Editing a nanobody against the C2 domain of synaptotagmin-11

Our target was a C2 domain of human synaptotagmin-11: MLGSLTFSVDYNFPKKALVVTIQEAHGLPVMDDQTQGSDPYIKMTILPDKRHRVKTRVLRKTLDPVFDETFTFYGIPYSQLQDLVLHFLVLSFDRFSRDDVIGEVMVPLAGVDPSTGKVQLTR

We started from this nanobody, numbered sequentially along the chain, as was the target: AVQLQASGGGFVQPGGSLRLSCAASGFTRSIYKMGWFRQAPGKEREFVSAIKIRSGSAYYADSVKGRFTISRDNSKNTVYLQMNSLRAEDTATYYCAAELEIDSRDDPGDLYWGQGTQVTVSS

A model of the two together, with the target as the first chain:
Amino acid sequence: MLGSLTFSVDYNFPKKALVVTIQEAHGLPVMDDQTQGSDPYIKMTILPDKRHRVKTRVLRKTLDPVFDETFTFYGIPYSQLQDLVLHFLVLSFDRFSRDDVIGEVMVPLAGVDPSTGKVQLTR
Amino acid sequence: AVQLQASGGGFVQPGGSLRLSCAASGFTRSIYKMGWFRQAPGKEREFVSAIKIRSGSAYYADSVKGRFTISRDNSKNTVYLQMNSLRAEDTATYYCAAELEIDSRDDPGDLYWGQGTQVTVSS
Repeated sequence: MLGSLTFSVDYNFPKKALVVTIQEAHGLPVMDDQTQGSDPYIKMTILPDKRHRVKTRVLRKTLDPVFDETFTFYGIPYSQLQDLVLHFLVLSFDRFSRDDVIGEVMVPLAGVDPSTGKVQLTR
Repeated sequence: AVQLQASGGGFVQPGGSLRLSCAASGFTRSIYKMGWFRQAPGKEREFVSAIKIRSGSAYYADSVKGRFTISRDNSKNTVYLQMNSLRAEDTATYYCAAELEIDSRDDPGDLYWGQGTQVTVSS
């Protein structure tokens, strides 16, 4: 059980932009009992071309982070959305070495309704 | 005052060994992790190795794995870095760093740094 991710997707027709809000994660595992919890953040990449990459801020000492961060991606035609996949990567920040991956999920945008999604993280 | 005292650097031929020490003093909160970074002239400071003080769990950068061993002596608030099979590329100033156990309300989350000790590997 790696927890869940809640997000929303919308499209701004006047600006021809995809709008993604990374809302929260819930029930993240303790990656190391001795880190005093986790310091999670989320990277998101729009596939397949990988030109659009964003990350949230790092939140400290939480297994249930609330980000509420909105990202706007200009220059994506509405008709293209059905070919896109959102790749969410959830990491724990480490002050010494490389960050640990907590989990990930891929969310296809086929059926392009503005919506709020809740998805389970996998390895 | 808070101090991380690093020592044990020096000149050594390729294939040789050195042992670095870092003694912590003046800390009023428990130390969570201690470890080493290094910086060669003209390069960014890079992670070398760290150890969790309470558990003794250690981890290493890929470039030193199998050649370097970190250990701790909690009775002396000291960590050691045993560096074997040294190569010219290991030449750098080595810095000790400490991460304190977090007080979530007021902790800035930064590492505490010691003065560097020079390691030179050359024929």

Every structure and effect on binding here was a computed prediction, presumably a reasonable guess, but never a measurement.

Candidate 1. What Lys33Phe+Asp107Tyr did to predicted binding was weaken it. In the starting design, our current lead, Lys33 in CDR1 formed a salt bridge with target Asp94 and lay against target Phe96, while Asp107 in CDR3 only grazed target Arg60. The candidate could not be placed on the target with confidence. Losing the salt bridge was one plausible cause, but this pair alone could not separate the two edits.

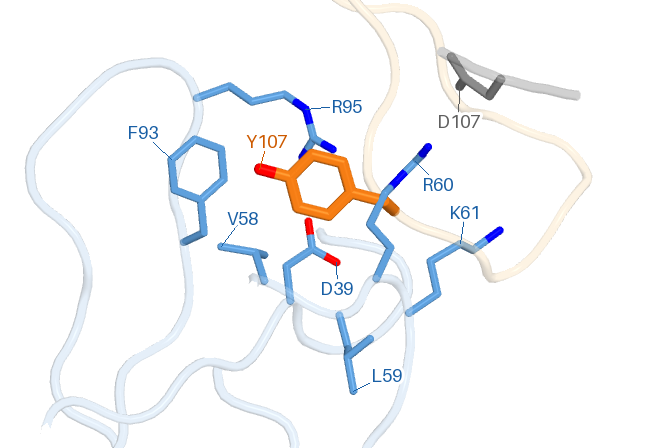
Asp107Tyr is overlaid on the earlier pose near target Arg60, Lys61 and Arg95, with the old side chain gray, the new one orange and target residues blue. Here and below, any dashes link polar atoms that lie close in one sampled model; only those that persist from model to model count as bonds in the text.

Candidate 2. The computed binding call for Lys33Leu was a loss. Leucine offered a hydrocarbon surface for target Phe96, but no positive charge for target Asp94. No reliable arrangement of the complex emerged, which suggested that nonpolar contact alone could not replace what lysine did.

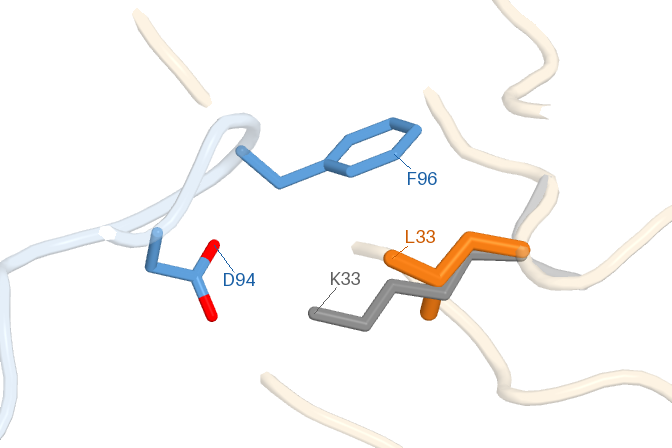
Lys33Leu is overlaid on the earlier pose beside target Asp94 and Phe96.

Candidate 3. The Ala97Arg variant, set against the current lead, was a weaker predicted binder. Ala97, at the base of CDR3, was one of several binder residues gathered around target Phe96. With arginine there, the binding geometry became uncertain. A long, charged side chain probably fitted poorly where a methyl group had met an aromatic ring.

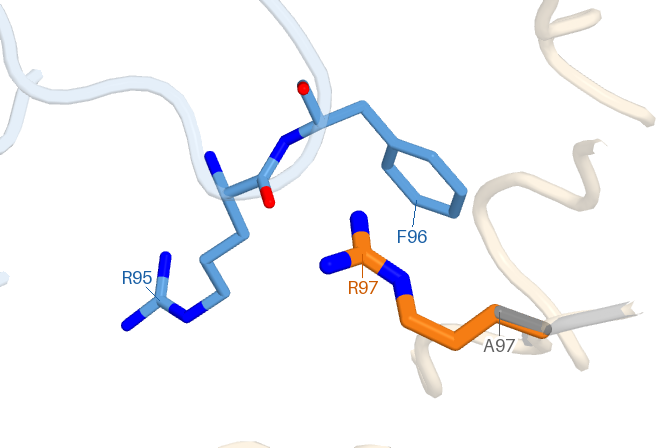
Ala97Arg is superimposed on the earlier pose with target Arg95 and Phe96.

Candidate 4. When Lys33Phe was modeled alone, the complex was destabilized. Again there was no trustworthy placement, so this edit did harm without Asp107Tyr. Both an aromatic and an aliphatic replacement had now fallen short, pointing to the charge pair with target Asp94 as the likely missing piece.

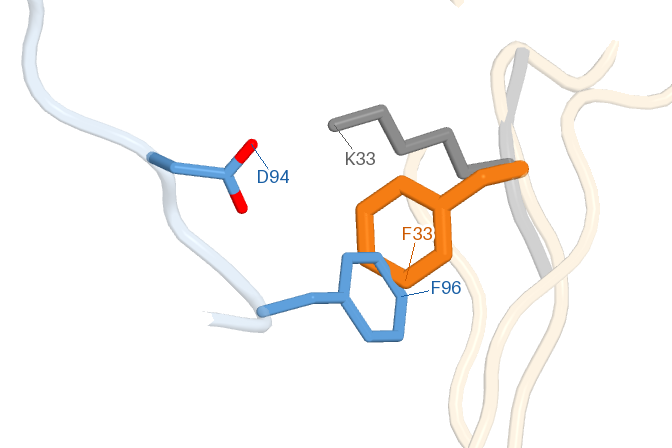
Lys33Phe is laid onto the earlier pose next to target Asp94 and Phe96.

Candidate 5. With Gly35Ser+Ala98Gly engineered in, the nanobody was expected to be a looser partner. Gly35 in CDR1 and Ala98 in CDR3 had each just brushed target Phe96, and the new contacts could not be read reliably. Serine may have crowded the ring, or glycine may have loosened the base of the loop, but such faint contacts did not settle the cause.

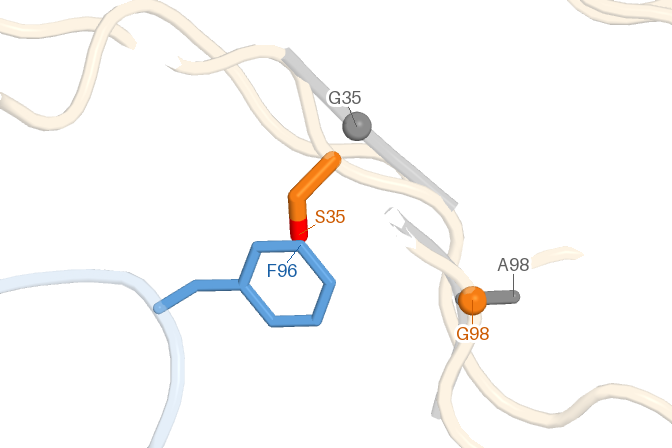
Gly35Ser+Ala98Gly is overlaid on the earlier pose around target Phe96.

Candidate 6. Against the current lead, Ala97Leu likely lost on predicted binding. Leucine preserved the nonpolar character of the alanine that had rested against target Phe96, yet it yielded no convincing complex. Since both a charged and an uncharged larger residue had fared worse, limited room was the simplest inference.

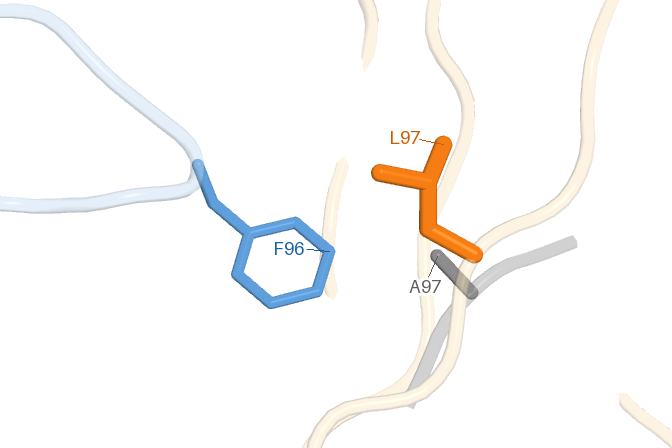
Ala97Leu is shown beside target Phe96.

Candidate 7. What Tyr32Thr+Glu99Trp did to predicted binding was leave it about as it was. Tyr32 in CDR1 had leaned on target Gln34 and Thr35, and Glu99 in CDR3 had formed a salt bridge with target Arg95. The nanobody now sat differently. Threonine found no lasting contact, while tryptophan lay against target Ser97 and Arg98 and hydrogen-bonded to that serine's backbone. The new contacts may have offset those lost, and we kept the current lead.

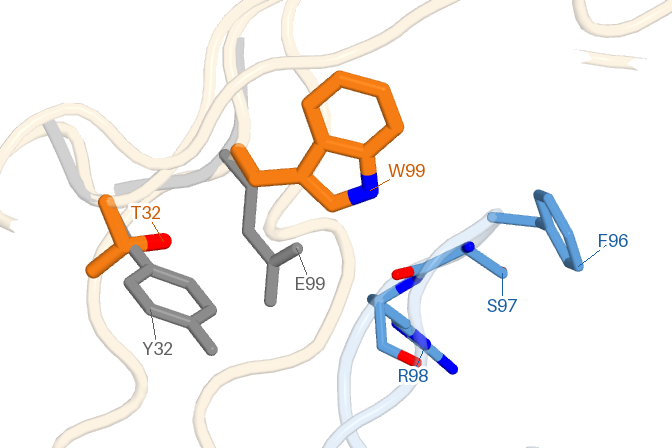
Tyr32Thr+Glu99Trp is shown with target Phe96, Ser97 and Arg98, with the old binder laid onto the new pose.

Candidate 8. The computed call for Gly35Leu+Ile102Tyr was a loss of binding strength. Binder Gly35 had been just within reach of target Phe96, while Ile102 in CDR3 had touched target Lys61 and made a backbone hydrogen bond to it. Both edits added bulk, and the candidate found no dependable seat. Crowding near the target's ring was plausible, although neither edit was tested alone.

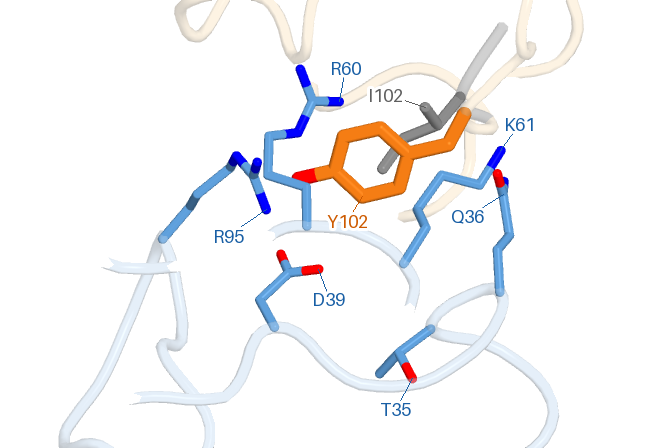
Ile102Tyr is superimposed on the earlier pose near target Gln36, Arg60, Lys61 and Arg95.

Candidate 9. The Ile102Asp variant, set against the current lead, was predicted to be a roughly equivalent binder. Aspartate kept the backbone hydrogen bond to target Lys61 but gave up the packing there, and binder Tyr32 lost its contact with target Thr35. A negative charge near target Arg60 and Lys61 may have compensated, although no salt bridge appeared. The edit was not carried forward.

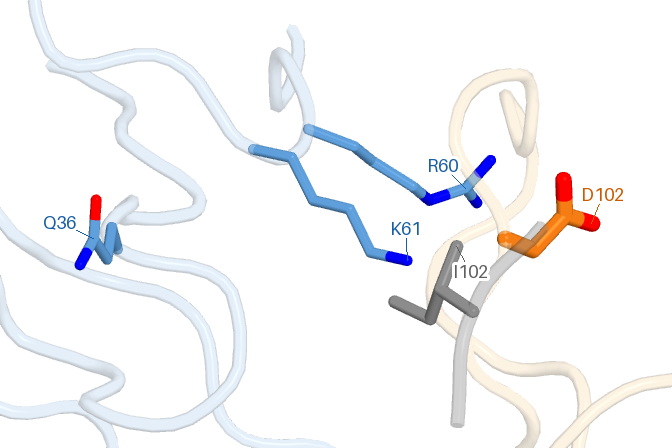
Ile102Asp is shown with target Gln36, Arg60 and Lys61.

Candidate 10. When Tyr59Leu+Asp106Tyr was modeled, the complex was greatly stabilized. In CDR2, Tyr59 had rested on target Ser97, whereas leucine only skimmed target Asp94 and Ser97. In CDR3, Asp106 had lacked a steady partner, whereas tyrosine settled against the target's own Leu59, a natural nonpolar match for a ring. Elsewhere, target Gln34 gained backbone hydrogen bonds with binder Tyr32 and Ile53, and packing from binder Lys52. The benefit may therefore have spread across the interface, and neither edit could take sole credit. Both were carried forward as the current lead.

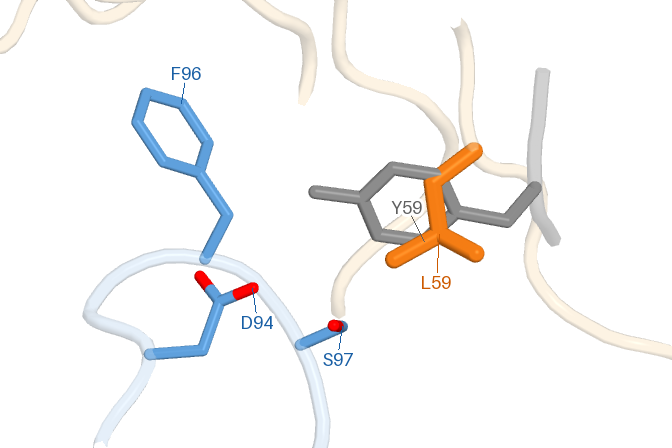
Tyr59Leu is shown with target Asp94, Phe96 and Ser97.

Candidate 11. With Pro108Ile engineered into that lead, the nanobody was expected to be a tighter partner. Pro108 in CDR3 had made backbone hydrogen bonds to target Arg60 and Arg95. Isoleucine kept the first, lost the second and reached target Phe93, while binder Lys52 gained packing against target Asp32. Covering an aromatic ring with a branched hydrocarbon probably outweighed the lost bond. This candidate became the current lead.

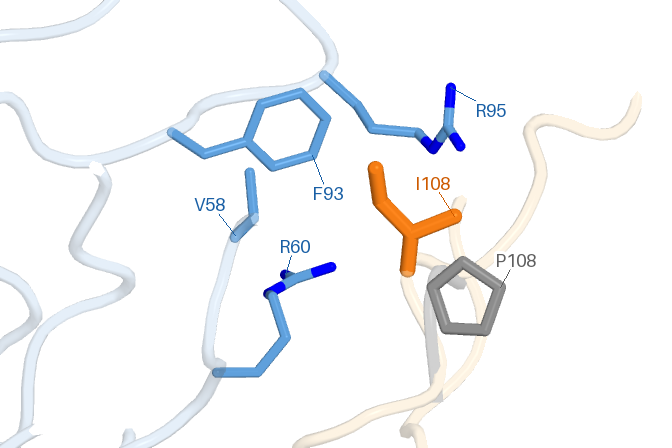
Pro108Ile is shown among target Val58, Arg60, Phe93 and Arg95.

Candidate 12. Against the current lead, Ile102Lys likely lost on computed binding. Isoleucine had by now been lying against both target Arg60 and Lys61. Lysine kept only the arginine contact and brought a like charge close to it. Binder Arg105 gained contact with target Leu59, but binder Lys52 lost its packing against target Asp32. Repulsion was a reasonable explanation, consistent with aspartate having been tolerated here in the starting design.

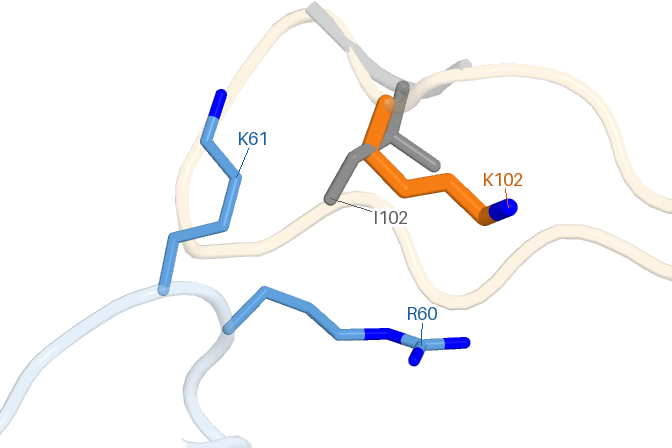
Ile102Lys is shown beside target Arg60 and Lys61.

Candidate 13. What Ala50Met+Gly109Glu did to predicted binding was weaken it sharply. Ala50 in CDR2 had touched target Phe96, and Gly109 in CDR3 had made a backbone hydrogen bond to target Arg95. No credible binding mode remained. Methionine may have overfilled the space around the ring, or glutamate may have disturbed the backbone's approach despite its complementary charge. The two effects could not be separated.

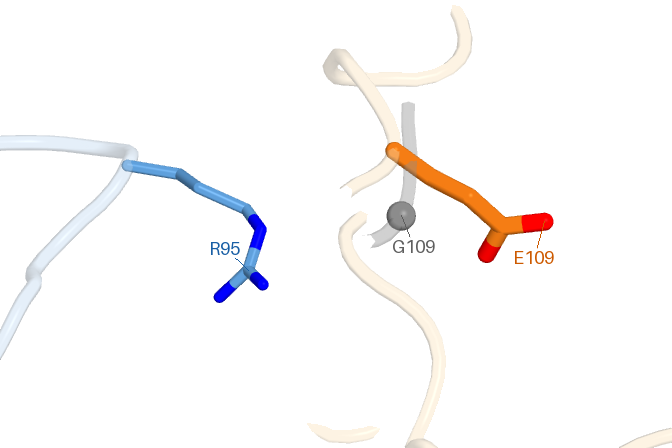
Gly109Glu is shown with target Arg95.

Candidate 14. The modeled binding call for Lys52Tyr+Ile108Thr was a large loss. Lys52 in CDR2 had formed salt bridges with target Asp32 and Asp33, and tyrosine retained only its contact with target Gln34. Binder Thr108 gave up target Phe93, and its backbone hydrogen bond moved from target Arg60 to Arg95. Binder Tyr32, Ile53 and Arg54 also lost their backbone hydrogen bonds to target Gln34. Charge pairing and nonpolar packing had gone together, so either edit could have contributed.

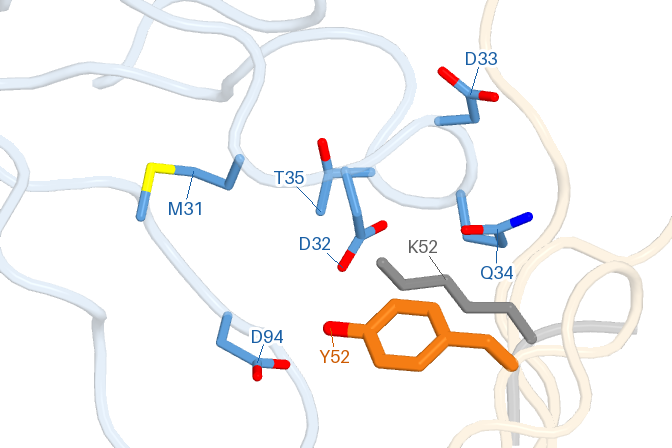
Lys52Tyr is shown with target Asp32, Asp33, Gln34 and their neighbors.

Candidate 15. The Lys52Ser variant, set against the current lead, was a far weaker predicted binder. Short, neutral serine could not reproduce the salt bridges to target Asp32 and Asp33, and the nanobody's position became uncertain. This single edit isolated the lysine's importance, most likely because it delivered a positive charge to that acidic loop.

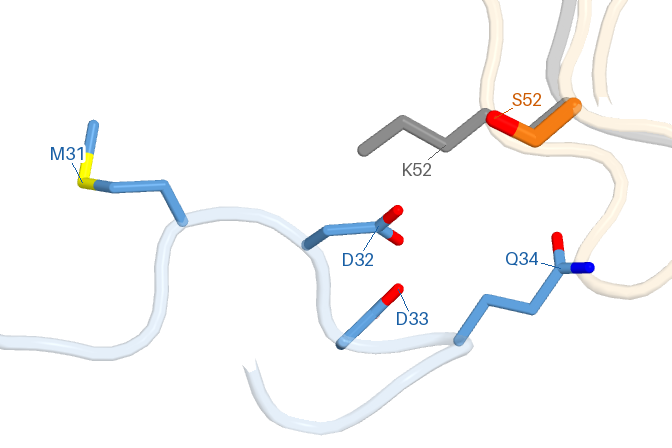
Lys52Ser is shown with target Met31, Asp32, Asp33 and Gln34.

Candidate 16. When Ser55His was modeled, the complex was destabilized. Ser55 in CDR2 had hydrogen-bonded to target Asp33 and met target Gln34 through packing and a backbone hydrogen bond. Histidine kept all of that and added packing against target Asp33, so the local contacts did not explain the result. Binder Lys52 did lose its packing against target Asp32, hinting that the larger ring disturbed a neighbor.

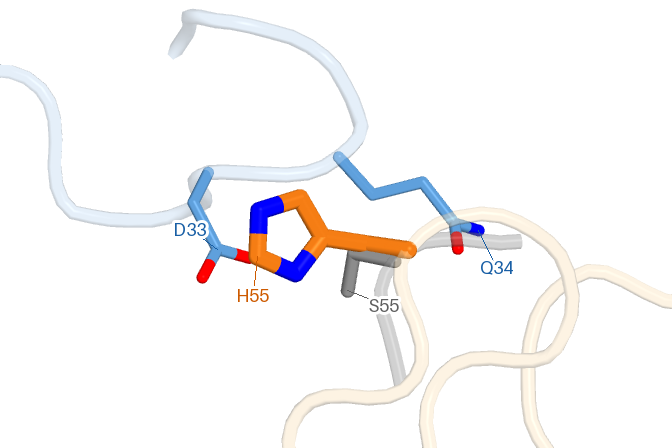
Ser55His is shown beside target Asp33 and Gln34.

The best design overall was therefore candidate 11, carrying Tyr59Leu+Asp106Tyr+Pro108Ile. It was predicted to bind far better than the start, with moderate confidence in its modeled interface.

Its sequence was: AVQLQASGGGFVQPGGSLRLSCAASGFTRSIYKMGWFRQAPGKEREFVSAIKIRSGSALYADSVKGRFTISRDNSKNTVYLQMNSLRAEDTATYYCAAELEIDSRYDIGDLYWGQGTQVTVSS

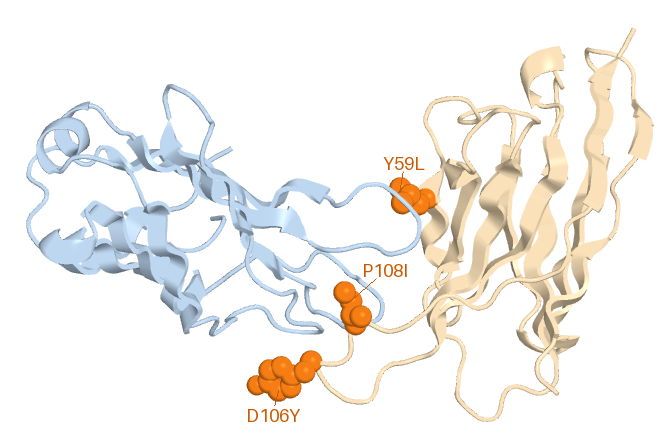
The whole final complex is shown with the target pale blue, the binder pale orange and the side chains that differ from the start as orange spheres.

So what did this target want from a binder? First, the predictions favored a close-fitting pocket for target Phe96, lined by binder Lys33, Phe37, Phe47, Ala50, Ala97 and Leu111. They favored a small side chain at binder position 97 and lysine at 33, where it could also pair with target Asp94. Enlarging binder Gly35, Ala50 or Gly109 looked risky, although that evidence came only from paired edits.

Second, they favored positive charge and hydrogen bonding opposite target Asp32, Asp33 and Gln34. Binder Lys52 supplied the charge, while Tyr32 and the CDR2 loop held the glutamine, with compact serine preferred over histidine at binder position 55.

Third, they favored nonpolar contacts from CDR3: Ile108 against target Phe93 and, in company with Tyr59Leu, Tyr106 against target Leu59. The target's basic Arg60 and Lys61 were paired with binder Glu99 and Glu101, with uncharged Ile102 alongside. The changes to avoid, by these predictions, were adding positive charge at binder position 102, removing either lysine at 33 or 52, and filling the space around target Phe96.